Interviewer: The target is a thioesterase superfamily protein from Solidesulfovibrio.

Target sequence: MDMQWFVERDALAAHLGIRLLDAEPGYAKAAMDLTDNLKNGAGIAHGGAIFSLADLALAVASNSYGKLCLAVSATISYIKPGIGKTLYAEAREVSCGNKMATYAITITNDADEAIAAFQGTVYRKNTPYTKETA

Starting minibinder: NAERILKRALRRLQAASEEFERVRAESPPNSPEVIAAWDRLRAAARIAREAARKVSPEALSVFINIDPDTGDRTVTLEINYPLD

Designer: All structures and binding effects here are computed predictions, not measurements.

Interviewer: Would a binder with asparagine in place of Ile64 and valine in place of Asn65 engage the target better?

Designer: No, it is a large predicted setback. Both sit on the binder's first strand. Asn64 keeps the backbone pairing with target Ala23 and adds a hydrogen bond to target Glu24, but binder Arg49 loses its salt bridge to that glutamate. Val65 gives up a hydrogen bond to the target's Met1 backbone. Either replacement could be responsible, and the starting design remains our template, the best so far.

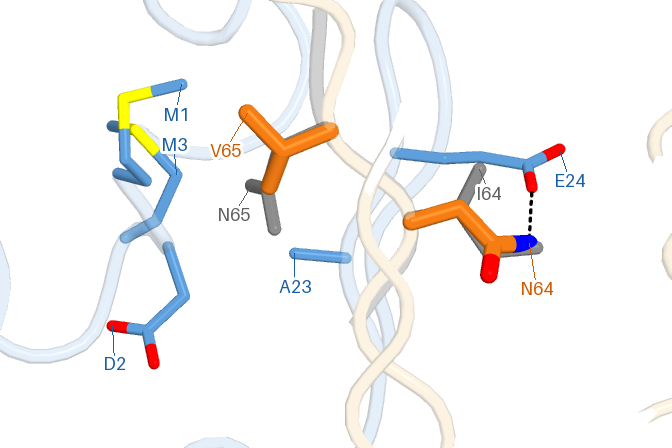
Asn64 and Val65 near target Met1, Asp2, Ala23 and Glu24, with old side chains gray, new ones orange and target residues blue. These views use one predicted model apiece and draw its polar contacts as dashes; the text goes by what most predictions agree on, which may be fewer bonds.

Interviewer: Do glutamine in place of Glu58 and alanine in place of Ser61 damage binding?

Designer: They do; predicted binding suffers badly, and the model cannot place the variant reliably. In the template, loop residue Glu58 forms a salt bridge with target Arg19 and a hydrogen bond with target Tyr88, while Ser61 bonds to the target's Leu21 backbone. Losing the charge, the hydroxyl or both may explain it.

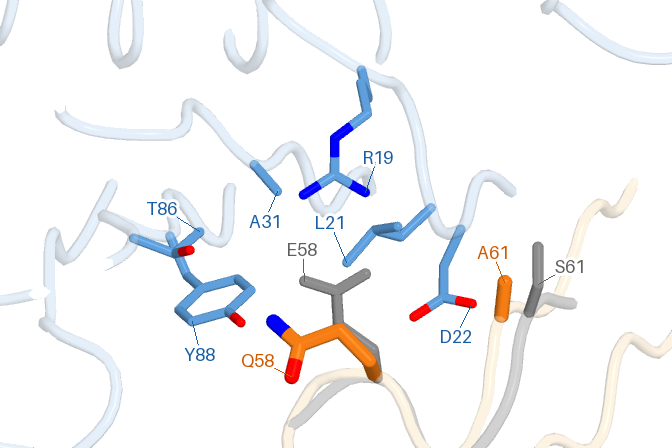
Gln58 and Ala61 laid onto the template's pose, near target Arg19, Leu21 and Tyr88.

Interviewer: Is binding gained or reduced with glutamate in place of Arg49?

Designer: Sharply reduced in the prediction, with no dependable docking. From the binder's second helix, Arg49 forms salt bridges with target Asp22 and Glu24 and lies against target Tyr27. Glutamate presumably turns attraction to that acidic patch into repulsion.

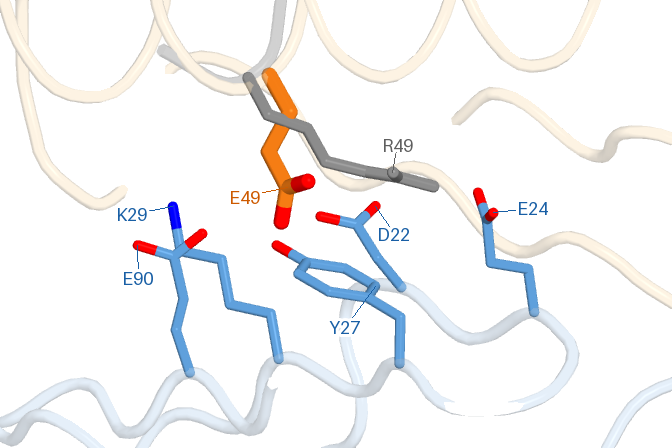
Glu49 overlaid on the template's pose, near target Asp22, Glu24 and Tyr27.

Interviewer: Would a variant with methionine in place of Thr74 be preferred?

Designer: No, the template is predicted to bind better. Either residue, on the binder's second strand, only grazes target Met1, so the contacts don't explain the drop.

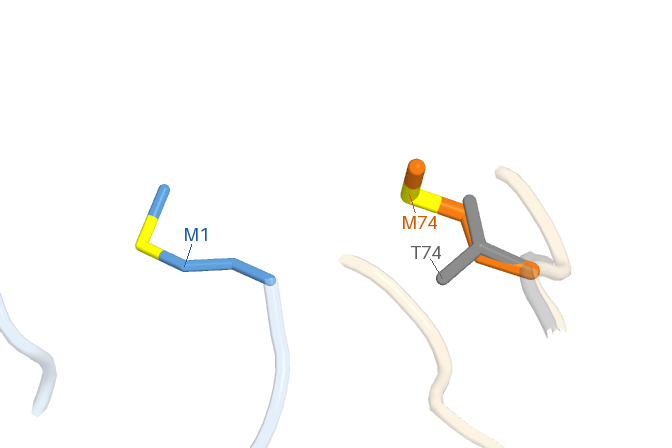
Met74 near target Met1.

Interviewer: Would lysine in place of Arg53 and methionine in place of Pro68 be an improvement?

Designer: No, a major computed setback, leaving the binder's placement uncertain. Arg53, on the second helix, pairs with target Glu90 and rests against target Asp112, while loop residue Pro68 only skims the target. Lysine keeps the charge but may lack arginine's reach, or methionine may loosen the loop. This variant can't separate the two.

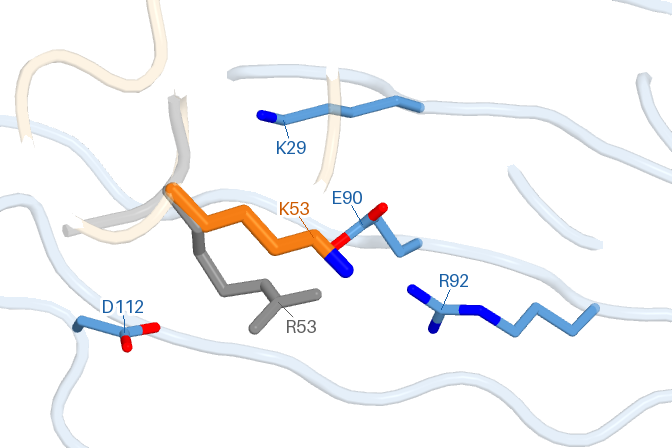
Lys53 superimposed on the template's pose, near target Glu90, Arg92 and Asp112.

Interviewer: Assess whether glutamate in place of Arg42 and asparagine in place of Leu60 harm binding.

Designer: They do, severely by prediction, and no trustworthy complex emerges. Arg42, also on the second helix, forms a salt bridge with target Glu24, which glutamate would probably repel. Leu60 hardly meets the target, but a polar residue there might unsettle the binder's first strand.

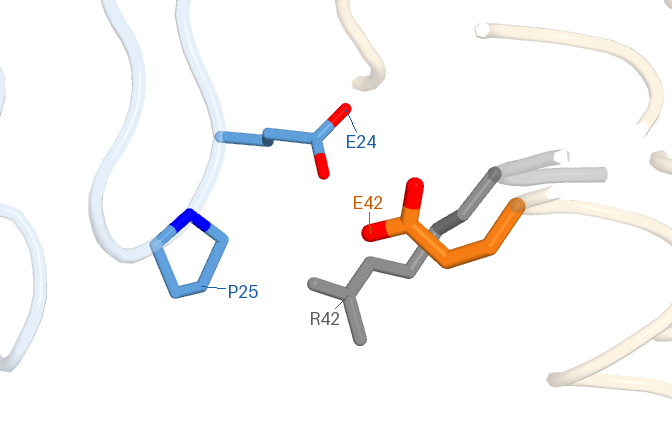
Glu42 laid onto the template's pose, near target Glu24 and Pro25.

Interviewer: Do we gain or lose with proline in place of Ile66?

Designer: We lose heavily in the model. Proline makes firmer contact with target Pro25, but binder Arg49 stops packing against target Asp22. With its constrained ring and no backbone NH, proline may distort the first strand.

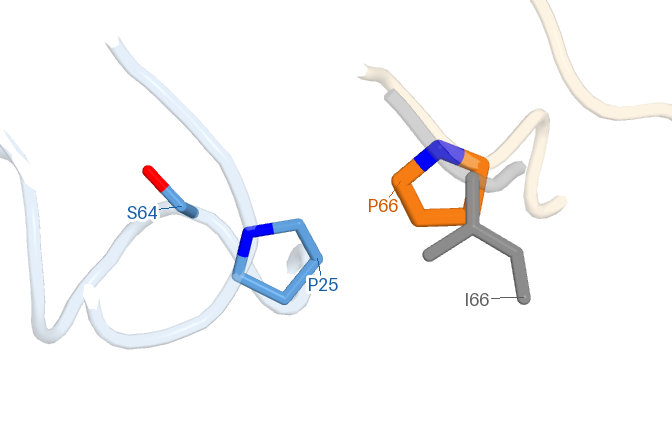
Pro66 near target Pro25 and Ser64.

Interviewer: Would you prefer a variant with leucine in place of Ile64?

Designer: Yes, it is predicted to bind better, and it becomes the template. Both residues pair with the target's Ala23 backbone and lie against target Glu24. Leucine branches farther from the backbone and may fit more comfortably, but the contacts show no difference.

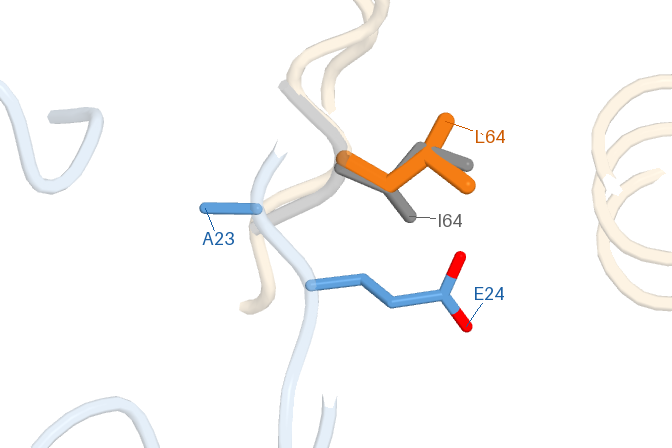
Leu64 beside target Ala23 and Glu24.

Interviewer: Would leucine in place of Val62 and arginine in place of Pro68 improve on that?

Designer: No, it's predicted to be a lateral change. Leu62, on the first strand, keeps the backbone pairing with target Ala23 and trades a hydrogen bond to target Asp22 for pairing with target Leu21. Arg68 settles against target Gly66 and Pro128. Neither is carried forward from this variant.

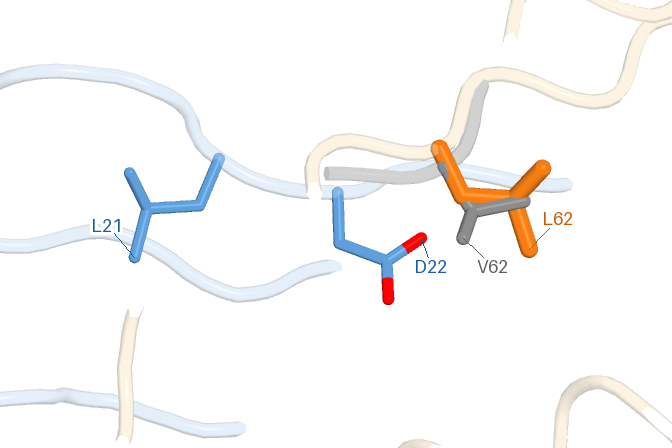
Leu62 beside target Leu21 and Asp22.

Interviewer: Does isoleucine in place of Ser61 damage binding?

Designer: It does; modelled binding suffers. Serine's hydrogen bond to the target's Leu21 backbone gives way to packing against that residue. A bulky, wholly nonpolar side chain may sit poorly so near the target's backbone.

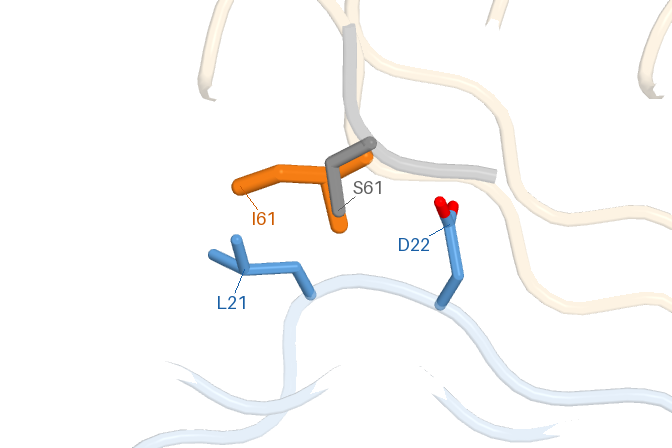
Ile61 beside target Leu21 and Asp22.

Interviewer: Is binding gained or reduced with threonine in place of Ser61 and leucine in place of Val62?

Designer: Gained, the prediction says, and both enter the template. Leu62 again pairs with the backbone of target Leu21 and Ala23. Thr61 only brushes target Leu21, so serine's hydrogen bond appears dispensable, and binder Lys54 loses contact with target Asp112. Threonine's smaller size may suit the spot better than isoleucine's, but neither replacement is tested alone.

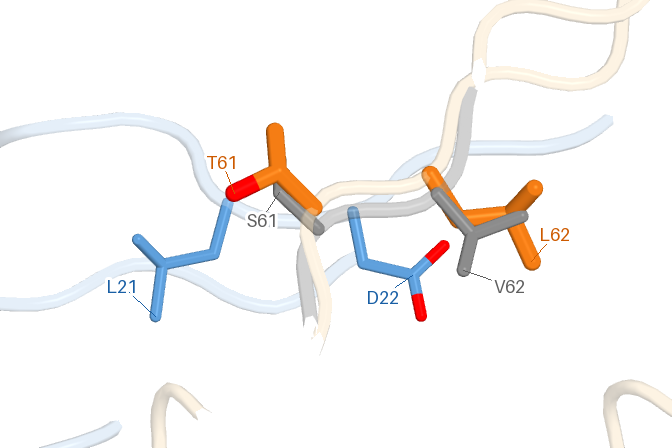
Thr61 and Leu62 beside target Leu21 and Asp22.

Interviewer: Would a variant with asparagine in place of both Phe63 and Pro68 be preferred?

Designer: No, the template is expected to bind far better, and the variant finds no convincing fit. Phe63, on the first strand, nestles among target Asp2, Gln4 and Leu20 through Ala23, a broad surface that a small polar side chain would struggle to cover. That is the likelier cause, since Pro68 makes only glancing contact, though both change together.

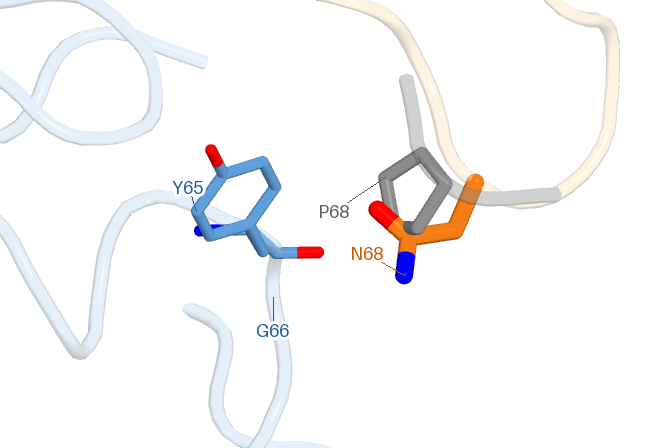
Asn68 overlaid on the template's pose, near target Tyr65 and Gly66.

Interviewer: Would switching to valine in place of Ile66 help?

Designer: No, the computed result is about level, so isoleucine stays. Valine rests against target Pro25, where isoleucine has no consistent contact, while binder Asn65 loses its hydrogen bond to target Met1. Proline touches target Pro25 too, so its penalty more likely comes from backbone geometry.

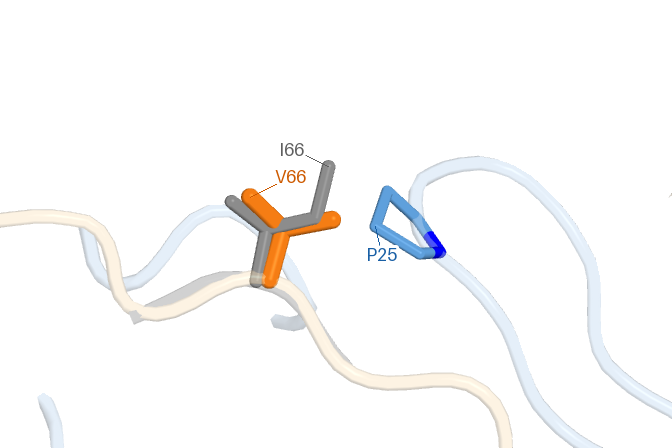
Val66 near target Pro25.

Interviewer: Assess whether leucine in place of Ala52 and phenylalanine in place of Leu60 hurt binding.

Designer: They don't; predicted binding improves, and both join the template. Leu52, on the second helix, just reaches target Lys29, and Phe60 lightly touches target Leu21 and Asp22. Binder Lys54 regains target Asp112 and Thr61 packs against target Leu21, although Asn65 loses its bond to target Met1. The larger side chains may help indirectly, by bracing the binder's helix and strand.

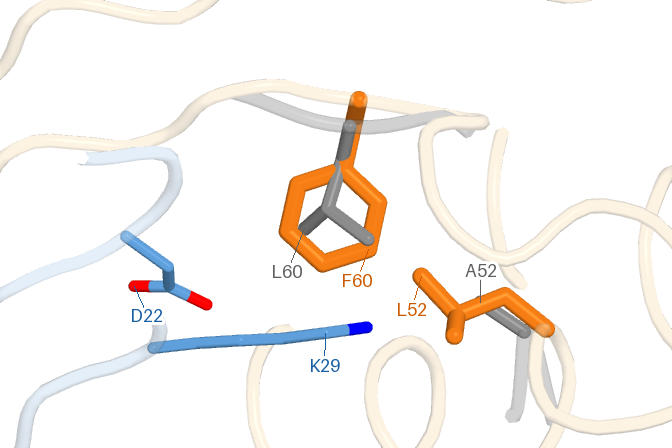
Leu52 and Phe60 near target Asp22 and Lys29.

Interviewer: Is binding gained or reduced with aspartate in place of Glu58 and valine in place of Leu62?

Designer: Greatly reduced in the model, with no reliable binding arrangement. Valine at 62 supports backbone pairing in earlier templates, so suspicion falls on aspartate. It keeps the charge but may be too short to reach target Arg19 and Tyr88.

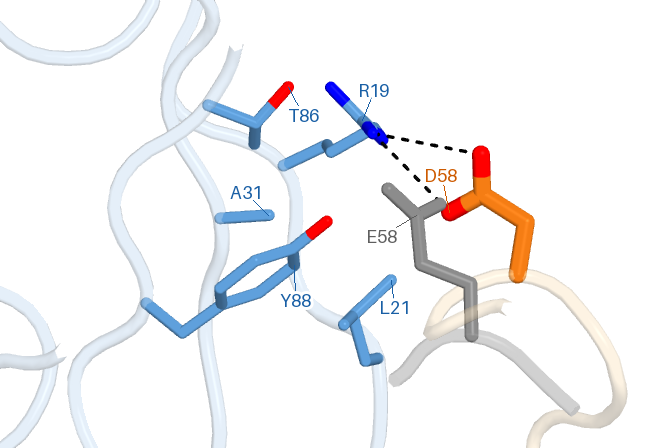
Asp58 near target Arg19, Leu21 and Tyr88.

Interviewer: Would you favor serine in place of Asn1?

Designer: No; neither is predicted to bind appreciably better, so the template stands. The binder's first residue makes no lasting target contact in either form. Binder Asn65 recovers its hydrogen bond to target Met1, with no evident benefit.

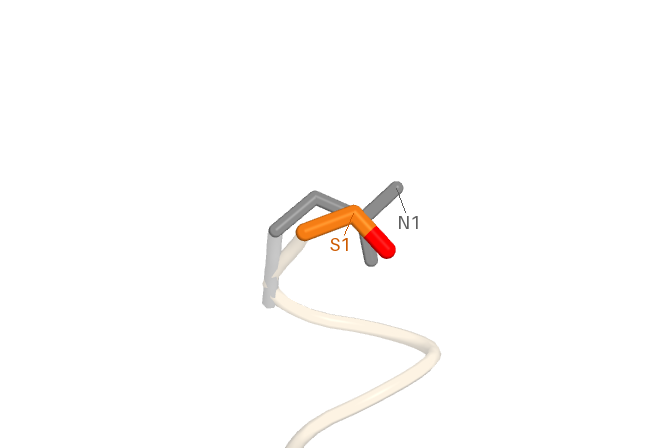
Ser1, with no target residue close enough to draw.

Interviewer: Would aspartate in place of Arg53 improve the binder?

Designer: No, it's a large predicted setback, and the docking becomes uncertain. Arg53 sits near the like-charged target Arg92, but it also bridges to target Glu90 and contacts target Asp112. Aspartate forfeits the salt bridge and probably repels both acids.

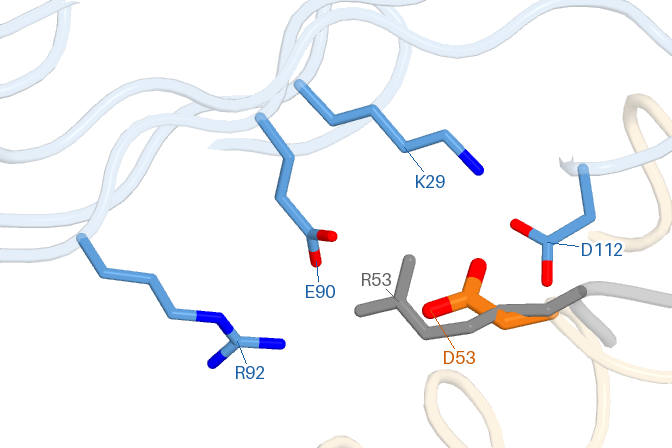
Asp53 laid onto the template's pose, near target Glu90, Arg92 and Asp112.

Interviewer: Which design is best overall?

Designer: The one that adds Leu52, Phe60, Thr61, Leu62 and Leu64 to the start. It is predicted to bind far better than the starting design, with a confidently modelled interface.

Final sequence: NAERILKRALRRLQAASEEFERVRAESPPNSPEVIAAWDRLRAAARIAREALRKVSPEAFTLFLNIDPDTGDRTVTLEINYPLD

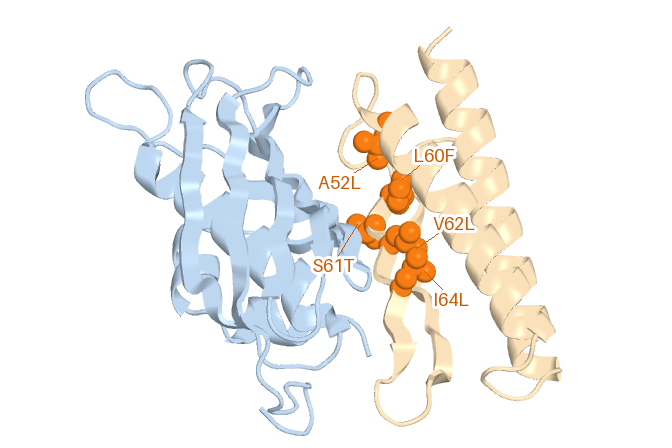
The final complex, target pale blue and binder pale orange, with side chains that differ from the start as orange spheres.

Interviewer: What does this target want from a binder?

Designer: The predictions favor a strand that pairs, through binder positions 62 and 64, with the backbone of target Leu21 and Ala23. The best version has leucine at both, a broad aromatic side chain at 63 and a modest threonine at 61, with larger hydrophobic residues nearby at 52 and 60.

They also favor complementary charges with enough reach: binder arginines at 42 and 49 for the target's Asp22 and Glu24 patch, arginine at 53 for target Glu90, and glutamate at 58 for target Arg19 and Tyr88. The evidence at 42, 58 and 63 comes only from paired replacements.

In the binder, they argue against acids at 49, 53 and probably 42, proline at 66, isoleucine at 61 and methionine at 74. Less certainly, they discourage asparagine at 63 or 64 and a shortened or neutralized side chain at 58.